Scientist: The target is a PDZ domain from the probable periplasmic DegP-like serine endoprotease of Chlamydia pneumoniae, and the binder is a nanobody.

Target sequence: EDGMSALQRVGIRVQNLTPETAKKLGIAPETKGILIISVEPGSVAASSGIAPGQLILAVNRQKVSSIEDLNRTLKDSNNENILLMVSQG

Starting nanobody: QVQLVESGGGLVQPGGSLRLSCAASGFTFSSYAMTWVRQAPGKGPEWIAVIFSDGEILRTDSTKGRFTISRDNAKNTLYLQMTSLKPEDTALYYCAKTKEKGIRLYIDYRGPGTQVTVSS

Where is the site?

Colleague: It spans a helix, strands and adjoining loops. The nanobody's CDR3 pairs its backbone with target Leu84 and sets Ile103 against target Val10, Val44, Ala45 and Ile50, while CDR2 meets target Arg61. Numbering is sequential along each chain, not an antibody scheme. All structures and binding effects here are computed predictions, not measurements.

Scientist: Say we engineer p.Arg104Thr into CDR3. Gain, loss, or no real change?

Colleague: A predicted gain, so this becomes the working design. Arginine lies against target Ser48, Gly49, Ile50 and Val86. Threonine keeps the Ile50 contact and hydrogen-bonds to the Ser48 backbone, which may outweigh the lost packing.

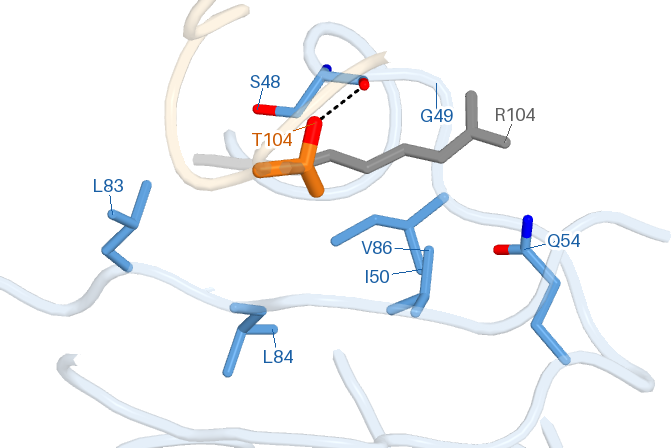
The p.Arg104Thr mutation near target Ser48 and Ile50, with the old side chain gray, the new one orange and target residues blue. The close-ups each come from a single predicted structure, whose polar contacts are dashed; only those that persist from model to model count as bonds in the text.

Scientist: Could p.Lys101Thr, also in CDR3, boost binding?

Colleague: No, it is predicted to reduce binding. Lys101 touches target Ser48 and hydrogen-bonds to it through its own backbone, whereas threonine only grazes it. Framework Asp61 also stops packing against target Lys63. Either loss may contribute.

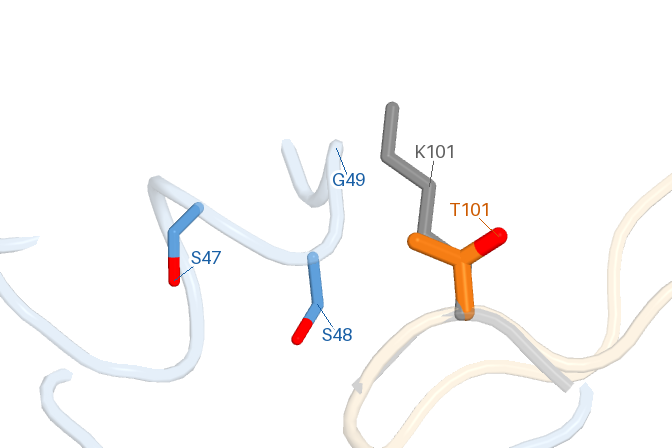
The p.Lys101Thr mutation beside target Ser47, Ser48 and Gly49.

Scientist: How would you characterise the impact of p.Phe52Ile on the bound state?

Colleague: It is strongly destabilised in the prediction. This CDR2 phenylalanine rests against target Arg61, and the isoleucine variant cannot be placed reliably. A flat ring probably suits arginine better than a branched chain does.

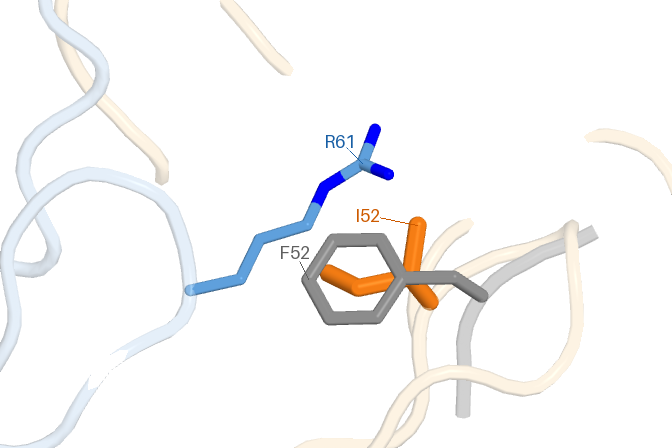
The p.Phe52Ile mutation beside target Arg61.

Scientist: Would ordering p.Thr104Ile give me a better binder?

Colleague: No, a far worse one is expected. Isoleucine contacts target Ser48, Ile50 and Val86, but has no hydroxyl to bond with the Ser48 backbone. Its extra branched bulk may also fit poorly.

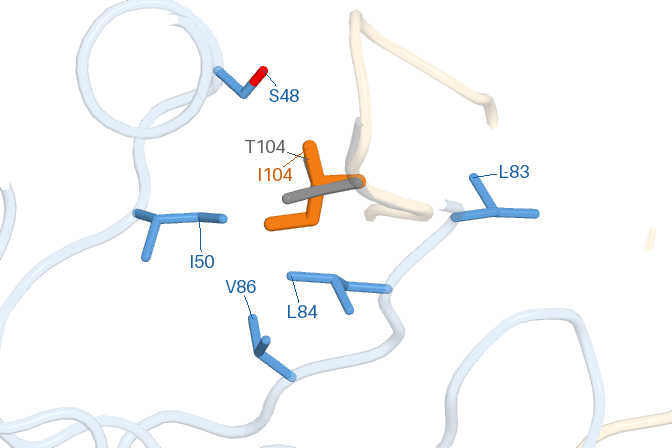
The p.Thr104Ile mutation among target Ser48, Ile50 and Val86.

Scientist: Does the p.Gly102Ile variant lose affinity?

Colleague: Yes, predicted affinity falls sharply. This CDR3 glycine hardly meets target Ser48, and the variant has no dependable pose, so contacts explain little. Perhaps the loop needs glycine's small size or backbone freedom.

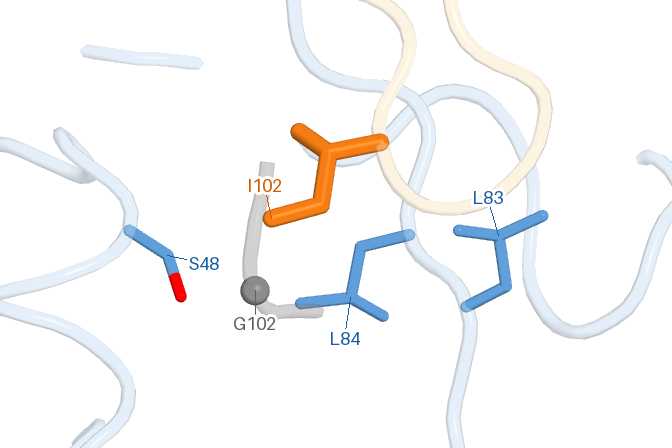
The p.Gly102Ile variant laid onto the earlier design's pose, near target Ser48, Leu83 and Leu84.

Scientist: Say we put p.Ile107Thr into CDR3. Gain, loss, or no change?

Colleague: A large predicted loss. Ile107 leans on target Gln88, and with threonine the binding arrangement becomes uncertain. The smaller, more polar side chain may support this end of the loop less well.

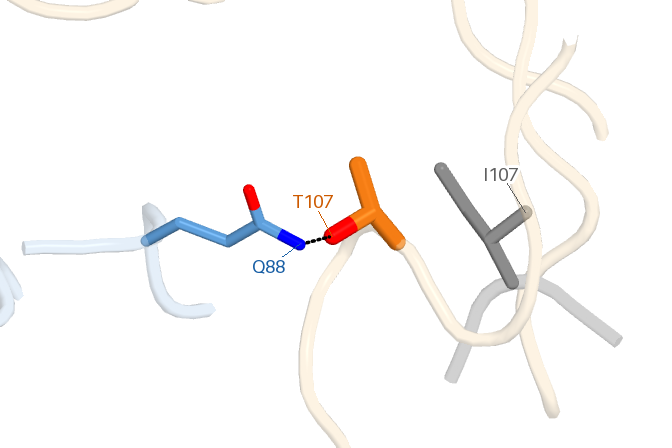
The p.Ile107Thr mutation beside target Gln88.

Scientist: Could p.Val50Thr in CDR2 strengthen binding?

Colleague: No, modelled binding weakens. Both residues touch target Met85, but binder Asp61 loses its packing against target Lys63. Threonine has nearly valine's shape, so placing a hydroxyl beside nonpolar methionine is a plausible cost.

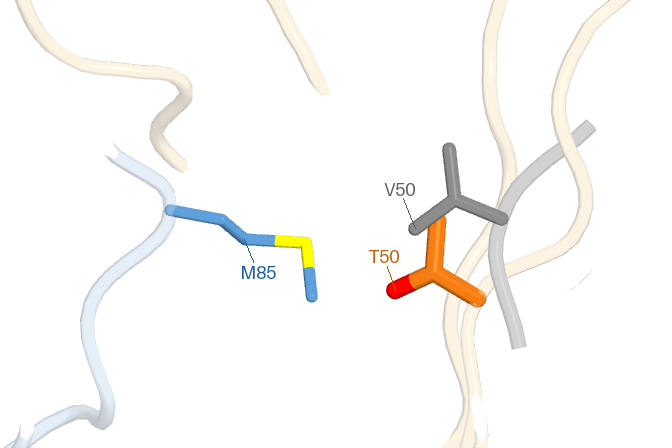
The p.Val50Thr mutation beside target Met85.

Scientist: What does p.Leu58Ala do to the bound state?

Colleague: It is predicted to destabilise it greatly. Leu58 in CDR2 lies against target Arg61, and no trustworthy pose emerges with alanine. A methyl group is probably too short to supply that packing.

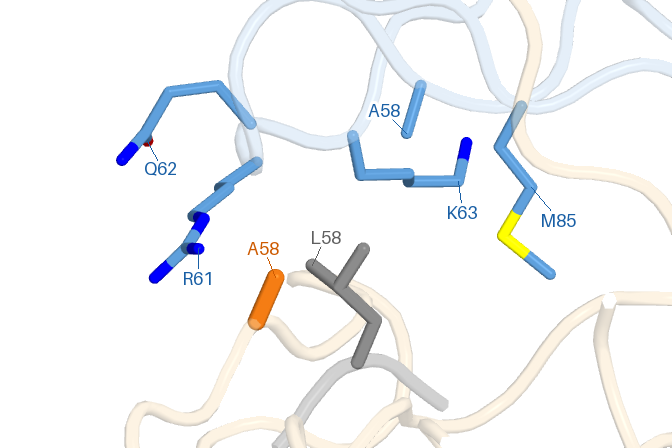
The p.Leu58Ala mutation near target Arg61, Gln62 and Lys63.

Scientist: Would p.Thr98Phe give me a better binder than I have now?

Colleague: Yes, a better one by prediction, and it joins Thr104 in the working design. Thr98 in CDR3 makes no lasting target contact, whereas phenylalanine reaches target Met85, and aromatic rings pair well with methionine. Binder Leu105 gains a backbone hydrogen bond with target Val86. Framework Trp47 now meets target Lys63, although binder Asp61 loses its packing and salt bridge there.

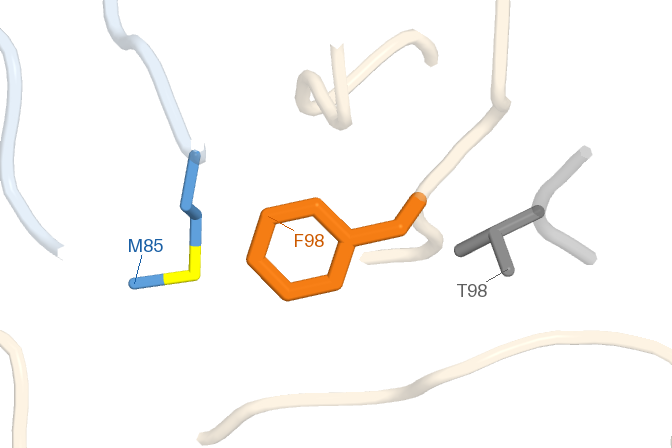
The p.Thr98Phe mutation beside target Met85.

Scientist: Does p.Thr104Met cost affinity?

Colleague: No, it gains predicted affinity and enters the working design. Methionine gives up threonine's hydrogen bond but covers target Ser48, Gly49, Ile50 and Val86. It may benefit from reaching the same surface as arginine without the charge. Binder Asp61 regains its salt bridge with target Lys63, while binder Ile103 and Leu105 pick up target Ala45 and Leu83, respectively.

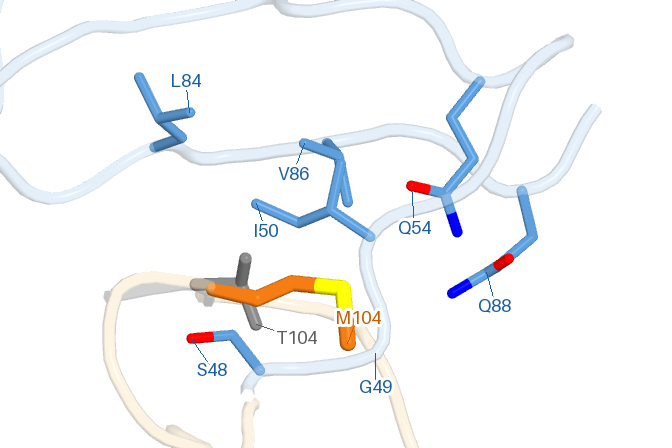
The p.Thr104Met mutation among target Ser48, Gly49, Ile50 and Val86.

Scientist: Say this round brings p.Tyr106His in CDR3. Gain, loss, or neither?

Colleague: A computed loss. Tyrosine brushes target Val86 and Gln88, histidine brushes only Val86, and binder Trp47 adds a contact with target Leu57. These small differences do not clearly explain the result.

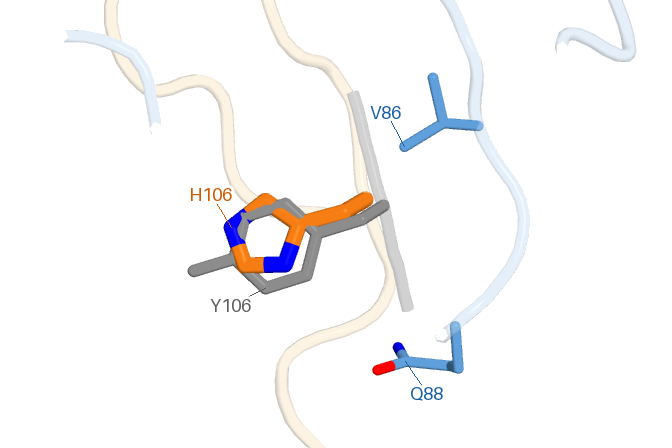
The p.Tyr106His mutation near target Val86 and Gln88.

Scientist: Could p.Phe98Ile boost affinity?

Colleague: No, it is expected to reduce it greatly. Isoleucine scarcely reaches target Met85, and binder Leu105 loses its backbone bond with target Val86, though binder Trp47 gains target Leu57. That bond arrives and leaves with phenylalanine, suggesting the ring helps seat CDR3.

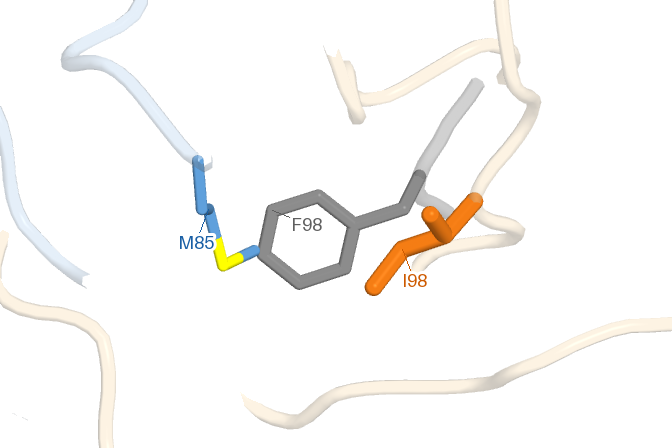
The p.Phe98Ile mutation beside target Met85.

Scientist: How does p.Phe52Tyr affect the bound state?

Colleague: Its predicted stability is essentially unaltered, so Phe52 stays. Either ring rests against target Arg61. Together with the isoleucine result, this suggests the aromatic face matters and the hydroxyl adds little.

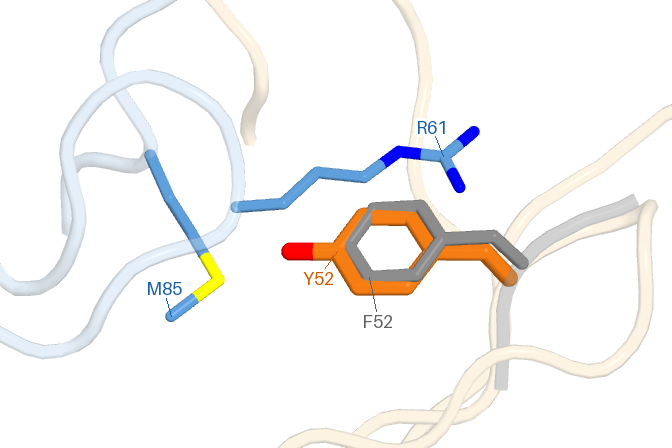
The p.Phe52Tyr mutation near target Arg61 and Met85.

Scientist: Would ordering p.Met104Ser get me a better binder?

Colleague: No, a roughly equivalent one is predicted, and Met104 stays. Serine keeps target Ser48 and Ile50 but gives up Gly49 and Val86, so broad coverage is apparently not essential here.

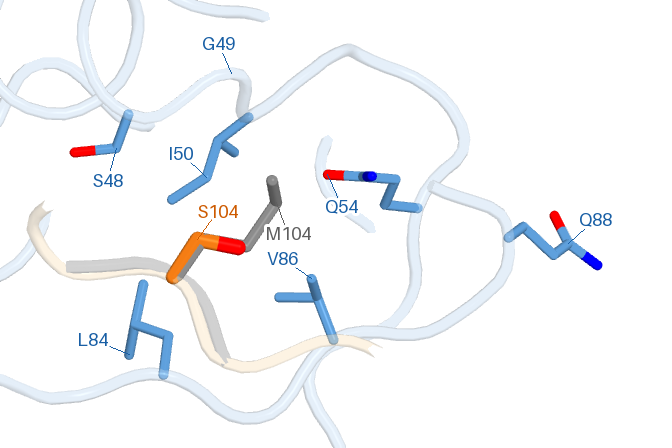
The p.Met104Ser mutation among target Ser48, Gly49, Ile50 and Val86.

Scientist: Does p.Lys101Thr lose affinity on the present working design?

Colleague: No, predicted affinity is about preserved, though Lys101 is kept. Both residues simply touch target Ser48. Lys101 no longer makes the backbone hydrogen bond it has in the earlier round, which may be why replacing it matters less.

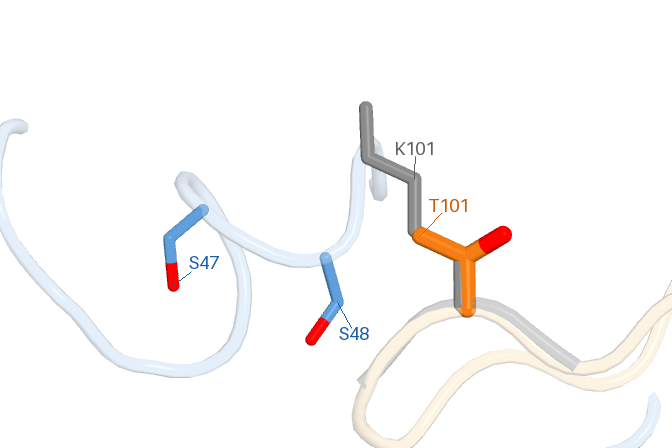
The p.Lys101Thr mutation beside target Ser47 and Ser48.

Scientist: Say we introduce p.Met104Leu. Gain, loss, or no real change?

Colleague: A large computed loss. Leucine keeps target Ser48, Ile50 and Val86 but misses Gly49. Binder Lys101 recovers its backbone bond to target Ser48, while binder Leu105 loses its bond with target Val86. As with isoleucine, a bulky branched chain may sit awkwardly where flexible or small residues fit.

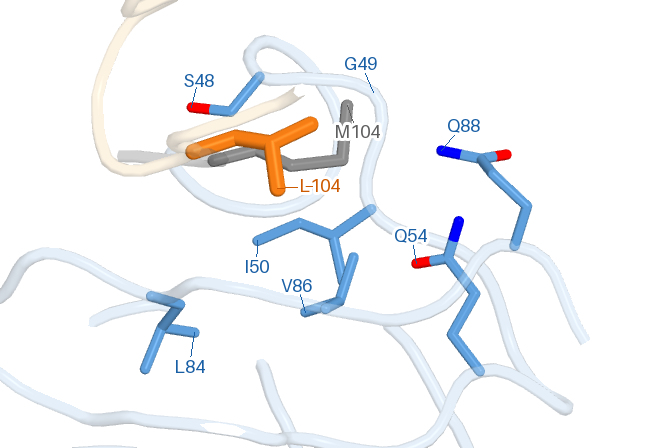
The p.Met104Leu mutation among target Ser48, Gly49, Ile50 and Val86.

Scientist: Could p.Leu105Tyr in CDR3 improve binding?

Colleague: No, predicted binding is far weaker. Tyrosine retains leucine's packing against target Leu83 and Met85 and its backbone bonds with Leu84 and Val86. Elsewhere, binder Trp47 trades target Met85 for Leu57, and binder Leu58 loses target Gln62 and Lys63. Binder Phe52 gains target Met85, and the backbone of binder Arg59 bonds to target Lys63. The larger ring may push the interface into a poorer arrangement.

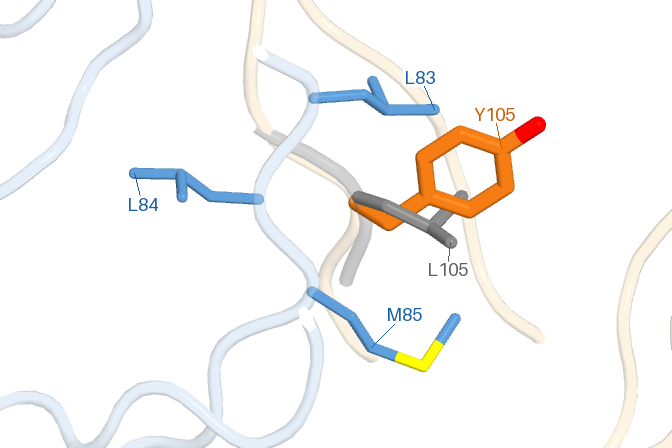
The p.Leu105Tyr mutation near target Leu83, Leu84 and Met85.

Scientist: Which design ranks best overall?

Colleague: The one carrying p.Thr98Phe + p.Arg104Met, predicted to bind far better than the start, with a confidently modelled interface.

Its sequence: QVQLVESGGGLVQPGGSLRLSCAASGFTFSSYAMTWVRQAPGKGPEWIAVIFSDGEILRTDSTKGRFTISRDNAKNTLYLQMTSLKPEDTALYYCAKFKEKGIMLYIDYRGPGTQVTVSS

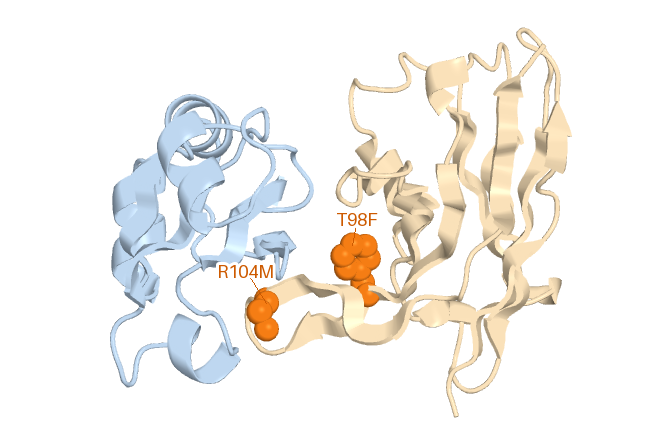
The whole final complex, with the target pale blue, the binder pale orange and side chains that differ from the start as orange spheres.

Scientist: What does this target want from a binder?

Colleague: The predictions favor a CDR3 whose backbone pairs with target Leu84 and Val86, with nonpolar Ile103 and Leu105 packed alongside. Around target Met85 they favor a hydrophobic cluster of binder Trp47, Val50, Leu105 and an aromatic Phe98. Target Arg61 is best met by a ring at binder position 52 and leucine at 58. It also forms salt bridges with binder Asp54 and Glu56, as target Lys63 does with binder Asp61, though no round tests those acids.

At binder position 104, the predictions favor flexible methionine or small serine and disfavor leucine and isoleucine. They also favor keeping binder Gly102, Tyr106 and Ile107, and avoiding threonine at 50, isoleucine in place of the rings at 52 and 98, alanine at 58 and tyrosine at 105.